A nanobody against dynein light chain Tctex-type 1

The surface covered by this nanobody, on dynein light chain Tctex-type 1 from Spirurina, comprises parts of two helices and the loop between them. The loop offers proline and tryptophan rings, while the helices mix small hydrophobic patches with polar side chains. All structures and binding outcomes here came from computation, not experiment.

Target: MMSDTYPVENSASHLVPLSQEVQTISKEALDNIIGNSPYWHVTTNQWSQQAVETITTNLVKLNKPYKYIVTCVIMQTNTGAGLSVSSTCYWDKATDLSFTVRWENKAVVTIVNVFAVAI

Starting nanobody: QVQLVESGGGSVQAGGSLRLSCVASGDTSNINAAGWFRQAPGKEREGVAALEVQTGTTYYADSVKGRFTVSLDNAKNTVYLQMNSLKPEDTALYYCAANVLTRDSDGNYKVEFYWGQGTQVTVSA

Predicted starting complex, target first:
């Protein structure tokens, strides 16, 4: 369990919630990486790797006192298969945060999870 | 910018074979994957076969596995689709496709998807 001594978001950063920044960063990354592309099995592993790298990089640029863990799941939408994604962690409920972002186009649904663990 | 030009389509009897070609031109050095989609009348466009350029790894739709082969000639910037044991349900407009991966100055990935014009394949019973 991370300790209660990890820093919390300072007062200047409360004007833009981390949840909104995560949503914006994640959706812009997926728009640029996947866009209106069709499902293409050859590229989906690369899309997910590129997404988590881009999202993490842009979260770090916010200069907030967090470590980030980012996951990305991509599934084709028109196969009749369902998608269910869950996550959990054991952490400091007072300081640590988690976010889920859903993104889709005609061909794929993508789920991004971001865990922000206070430093 | 990438341009893709297909050729080799036509009409063939069931059980026959055709070979499609797709020549890539322009800024081809960043092509990450290349391959083939098809669209039959009234259906959505579907992936048929693809090749990852760096590794040579190939992927096939279940409906064509064992009958179709995708390959790349890097010297000619040409992607081929060898289609054997053709069936009437393979009738479709076949599109060459390429996925281009670039990285901007901030380190963000940019992915672009290019299509050819399509070449018709008709398989009669």
């Amino acid at each position: 369990m991370m300790s209660d001594t990890y820093p919390v978001e300072n007062s200047a950063s409360h004007l833009v919630p981390l949840s909104q920044e995560v949503q914006t960063i994640s959706k812009e990354a997926l728009d640029n990486i996947i866009g209106n592309s069709p499902y293409w099995h050859v590229t989906t592993n690369q899309w997910s790797q590129q997404a988590v790298e881009t999202i993490t990089t842009n979260l770090v640029k916010l200069n907030k006192p967090y470590k980030y863990i980012v996951t990305c799941v991509i599934m084709q939408t028109n196969t009749g298969a369902g998608l269910s994604v869950s996550s959990t962690c054991y952490w400091d409920k007072a300081t640590d945060l988690s976010f889920t972002v859903r993104w889709e186009n005609k061909a794929v649904v993508t789920i991004v999870n971001v865990f922000a663990v206070a430093i | 910018q990438v341009q893709l030009v297909e050729s080799g389509g036509g009409s063939v009897q069931a059980g026959g074979s055709l070979r499609l070609s797709c020549v890539a031109s322009g800024d081809t050095s960043n092509i990450n994957a290349a391959g083939w989609f098809r669209q039959a009348p009234g259906k959505e466009r579907e992936g048929v076969a693809a090749l990852e350029v760096q590794t040579g790894t190939t992927y096939y739709a279940d409906s064509v596995k064992g009958r179709f082969t995708v390959s790349l000639d890097n010297a000619k910037n040409t992607v081929y689709l060898q289609m054997n044991s053709l069936k009437p349900e393979d009738t479709a407009l076949y599109y060459c496709a390429a996925n281009v991966l670039t990285r901007d100055s901030d380190g963000n990935y940019k992915v672009e998807f290019y299509w050819g014009q399509g070449t018709q394949v008709t398989v009669s019973a």

Numbering is sequential along each chain, without antibody conventions. Mutations were always in the binder, and each variant was built on and compared with the incumbent, the best design up to that point.

The first variant, V111I, changed a CDR3 valine that lay against target I33 and shared a backbone hydrogen bond with target N32. Predicted affinity decreased, and the starting design stayed. No reliable pose emerged, so any crowding by the extra carbon remained conjecture.

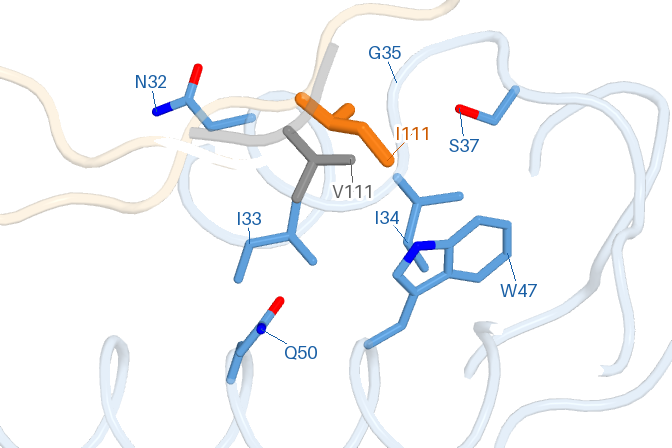
V111I near target N32, I33, W47 and Q50, with the old side chain gray, the new one orange and target residues blue. Here and below, any dashes link polar atoms that lie close in one sampled model; the text follows the consensus of the predictions, so the two can differ.

In CDR1, A33V replaced an alanine resting on target W40 and V42. This brought a predicted gain and became the incumbent. Valine kept both contacts and reached target T43, probably filling the space better, although binder Y59 and N99 gave up some packing.

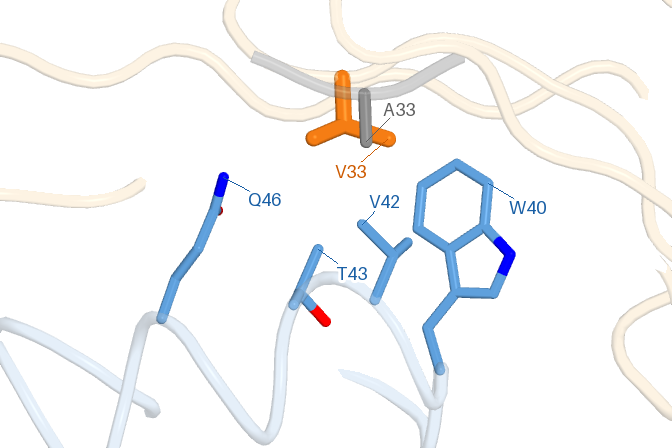
A33V beside target W40, V42 and T43.

N32F put an aromatic ring in place of the binder's CDR1 asparagine, which hydrogen-bonded to target Q46. It was expected to be a much weaker binder and was dropped. The complex could not be modelled with confidence, but phenylalanine is bulky and cannot make that bond.

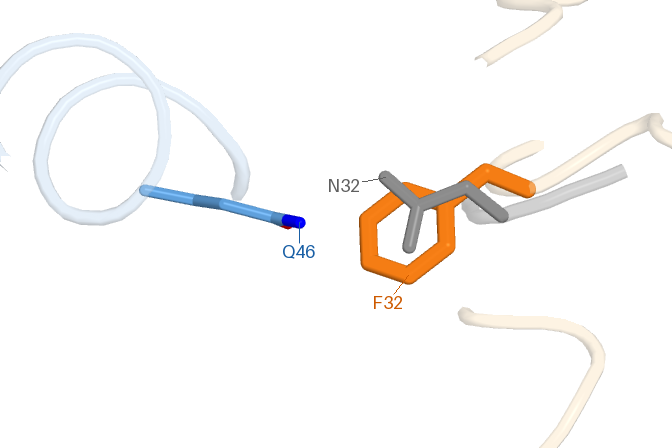
N32F and target Q46.

N32D exchanged the same partner of target Q46 for an acid of similar size. The change was computed to be unfavorable and was not kept. The hydrogen bond survived, so the contacts offered no explanation; a charge may be costly to bury here.

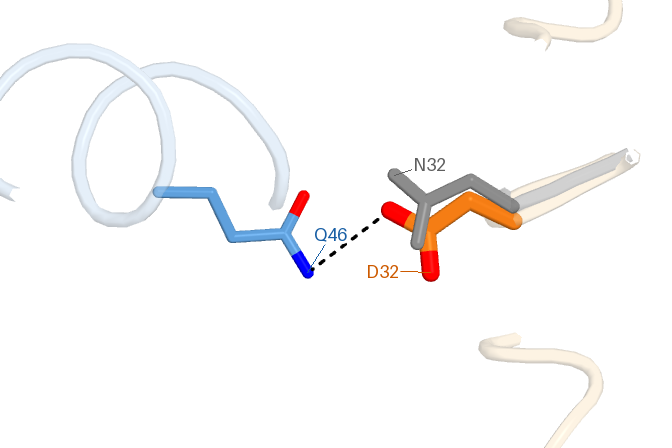
N32D and target Q46.

N99Q lengthened a CDR3 asparagine that only grazed target T43. Predicted affinity was essentially unchanged, and the incumbent stood. Glutamine settled against T43, apparently adding too little to matter.

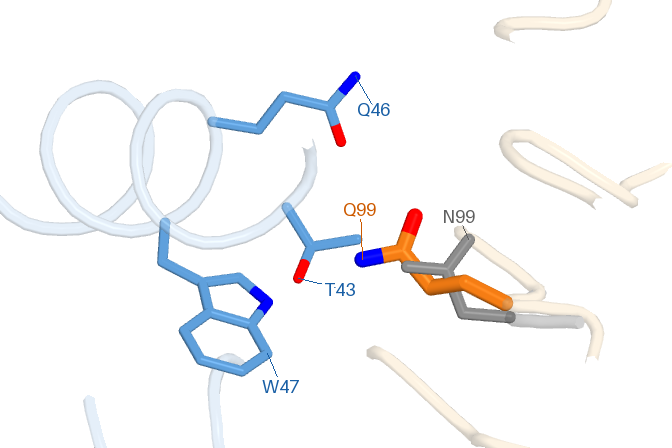
N99Q near target T43, Q46 and W47.

Y109P removed a CDR3 tyrosine that lay across target I33, Q50 and E53 and hydrogen-bonded to E53. The prediction hardly moved, and the mutation was set aside. Proline touched I33 and T54, and binder N108 also met T54, perhaps offsetting the lost tyrosine contacts and a broken salt bridge from binder R103 to E53.

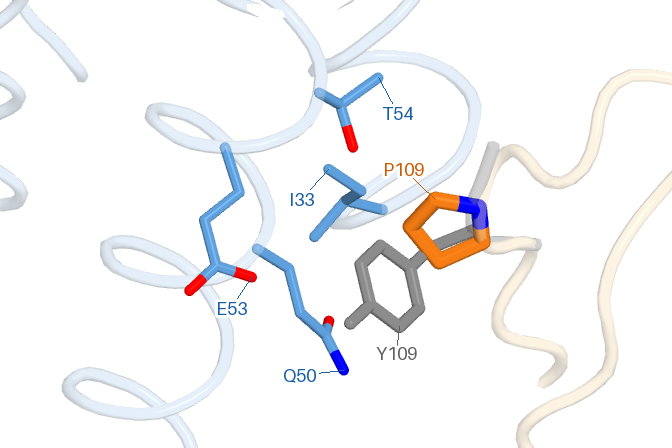
Y109P among target I33, Q50, E53 and T54.

V111N made the valine beside target N32 and I33 polar. Predicted affinity increased sharply, making this the incumbent. Asparagine preserved the backbone bond and packing, and added hydrogen bonds to target Q50 and the backbone of I33, while binder N99 regained T43. The amide seemed to satisfy polar groups that valine could not.

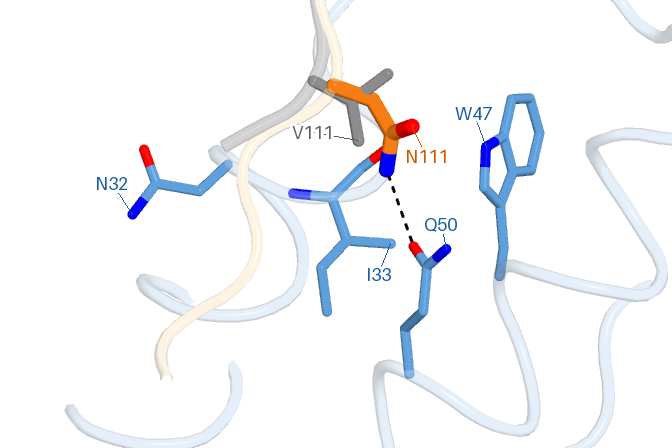
V111N with target N32, I33, W47 and Q50.

Y109I swapped the tyrosine spanning target I33, Q50 and E53 for a branched aliphatic residue. The result was a predicted loss, and tyrosine stayed. Isoleucine held I33 and Q50 but lost E53 without reaching T54 as proline had, which may explain the difference.

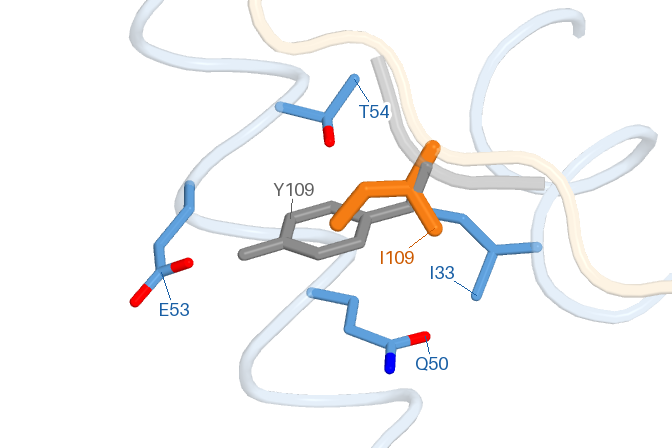
Y109I among target I33, Q50, E53 and T54.

A50V and R103N came together, changing a CDR2 alanine against target W40 and the CDR3 arginine salt-bridged to target E53. The pair was predicted to diminish binding greatly and was discarded. Valine still touched W40, but N103 found no stable partner. Binder N32, V33 and N99 also lost contacts with target Q46, V42 and T43, respectively. Crowding, the missing bridge or both could have been responsible.

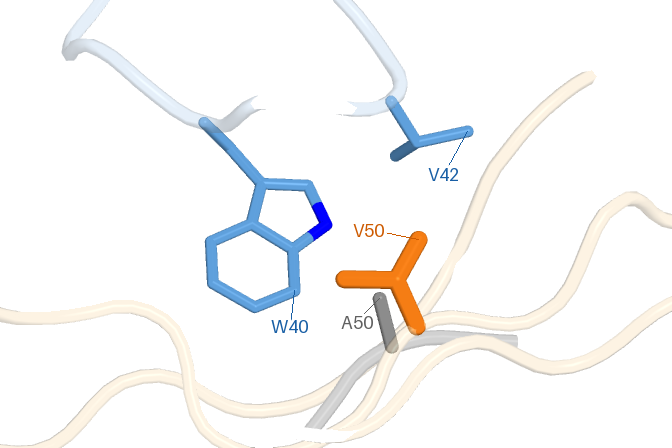
A50V beside target W40 and V42.

G35W introduced tryptophan at a CDR1 glycine that just brushed target W40. Predicted affinity fell steeply, leaving the incumbent in place. There was no trustworthy pose; an indole probably could not fit so close to W40.

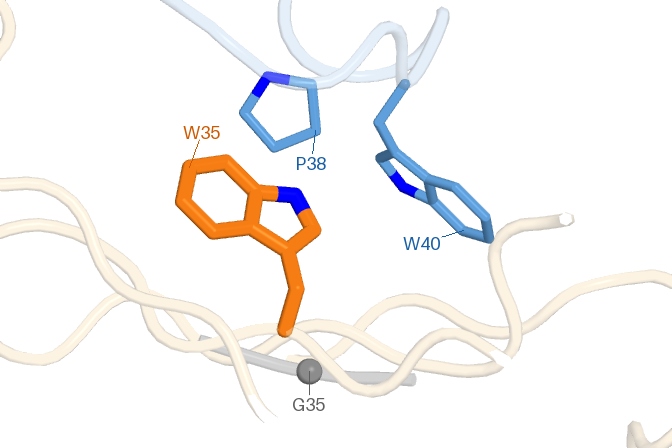
G35W near target P38 and W40.

The next variant combined A50R, at the alanine against target W40, with N111E, at the asparagine bonded to target N32, I33 and Q50. It was computed to be highly unfavorable and was rejected. No dependable pose was found. Either longer, charged side chain might have disrupted a close fit.

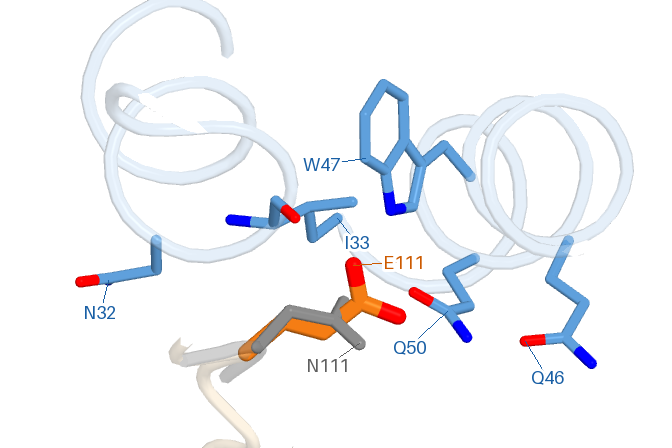
N111E, laid onto the earlier design's pose, with target N32, I33, Q46, W47 and Q50.

Y59N shortened a CDR2 tyrosine that leaned on target V42. The variant was expected to bind about as well and was not adopted. Asparagine touched target H41 and V42, and binder A50 also contacted V42, suggesting that the ring was dispensable.

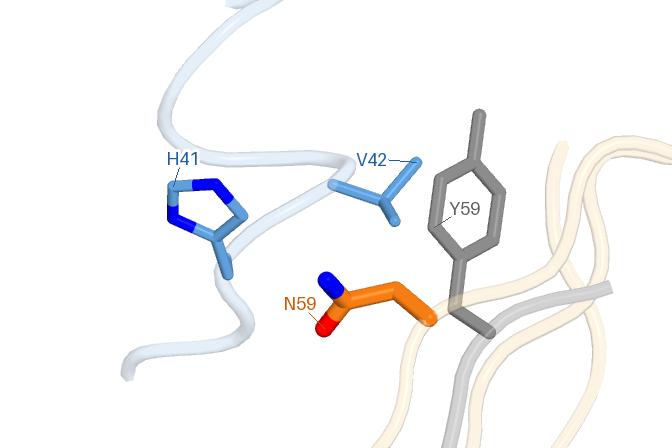
Y59N beside target H41 and V42.

N99Q and Y109P were then combined, replacing the asparagine against target T43 and the tyrosine over target I33, Q50 and E53. Together they were predicted to boost binding, and both entered the incumbent. Q99 kept T43 and hydrogen-bonded to target Q46 and W47, while P109 packed against I33, Q50 and T54. Binder A50 picked up target V42 and binder K110 met target N32, although binder R103 and D106 lost their links to target E53 and K61. Each mutation alone had been neutral before N111 was present, so the benefit may have depended on their pairing, on N111, or on both.

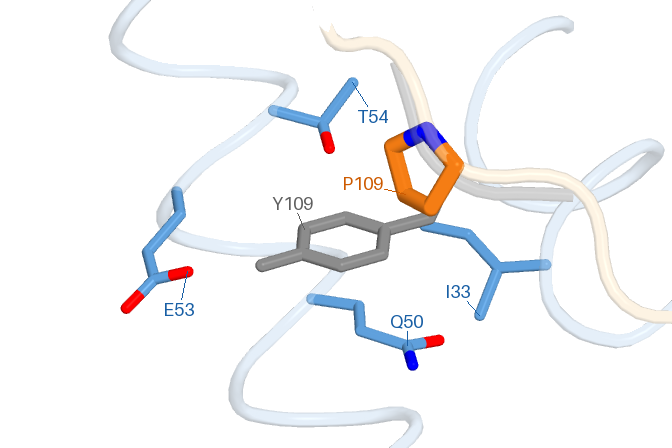
Y109P in the double variant, with target I33, Q50, E53 and T54.

N111M and F113I altered the asparagine bonded to target N32, I33 and Q50 and a CDR3 phenylalanine lying on target P38 and W40. A large predicted loss followed, and neither was retained. Methionine kept the backbone bond to N32 but only packed against I33 and Q50. Isoleucine lost P38, and binder Q99 lost its bond to target W47. Polar anchoring and ring packing both suffered, so their shares could not be separated.

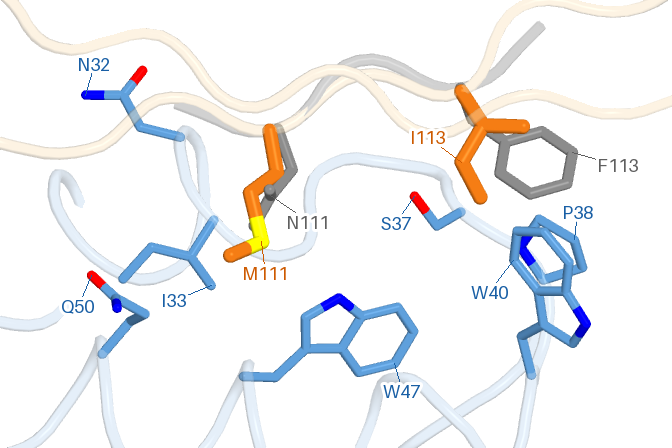
N111M and F113I with target N32, I33, P38, W40 and Q50.

N108D and F113H changed a CDR3 asparagine that touched target T54 and hydrogen-bonded to target N58, along with the phenylalanine on target P38 and W40. This was expected to be a far weaker binder, and the incumbent remained. Aspartate preserved both contacts, whereas histidine left P38 and W40 to hydrogen-bond with target S37. Binder N32 also lost its bond to target Q46. The lost ring packing was a plausible cause, though the new charge could have contributed.

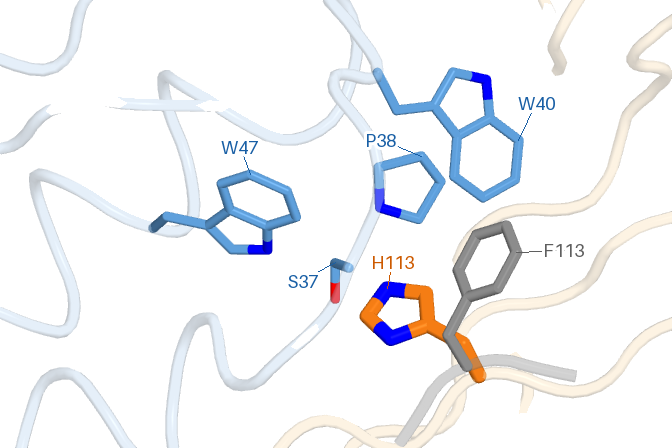
F113H near target S37, P38 and W40.

A50W enlarged the alanine that sat against target W40 and V42. Predicted affinity decreased markedly, and alanine was kept. Tryptophan touched the same residues, but binder V33 lost target V42 and binder Q99 lost its packing on target T43, as though the bulk had pushed neighboring contacts apart.

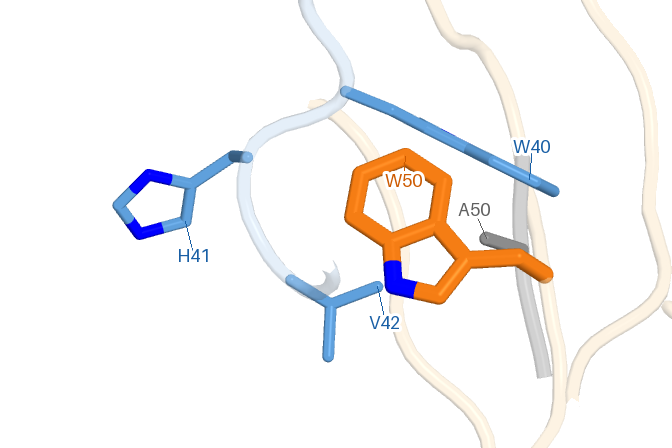
A50W beside target W40, H41 and V42.

The best design overall carried A33V, N99Q, Y109P and V111N. Its interface was modelled with confidence, and its predicted binding was far stronger than at the start.

Final nanobody: QVQLVESGGGSVQAGGSLRLSCVASGDTSNINVAGWFRQAPGKEREGVAALEVQTGTTYYADSVKGRFTVSLDNAKNTVYLQMNSLKPEDTALYYCAAQVLTRDSDGNPKNEFYWGQGTQVTVSA

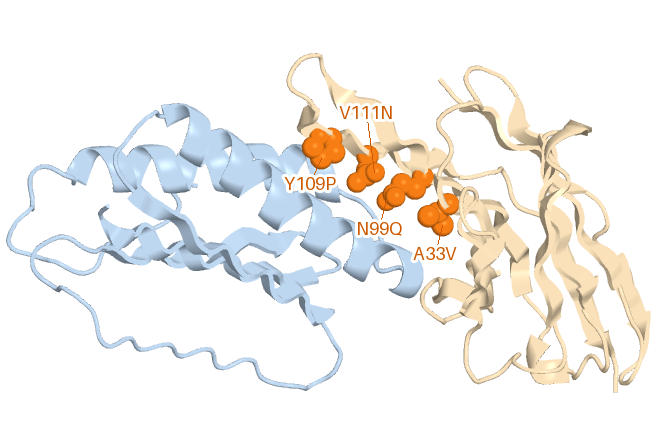
The whole final complex, with the target pale blue, the binder pale orange and side chains that differ from the start as orange spheres.

Around target P38, W40 and V42, the predictions favored a snug hydrophobic fit: valine at binder position 33, small residues at 35 and 50, and phenylalanine at 113, with framework F37 and W115 also covering the loop. Along the helices they favored neutral amides, with binder N32 bonded to target Q46 and, most clearly, N111 bonded to target Q50 and the I33 backbone. Q99, reaching target Q46 and W47, was favored together with P109 against target I33, Q50 and T54. Binder N108 held target N58, while position 59 tolerated a smaller residue and the salt bridge to target E53 could be spared in the final design.

The predictions argued against bulk at binder positions 32, 35 and 50, an acid at 32, and isoleucine at 109 or 111. Replacing N111 or F113 also looked risky, although those changes were tested only in pairs.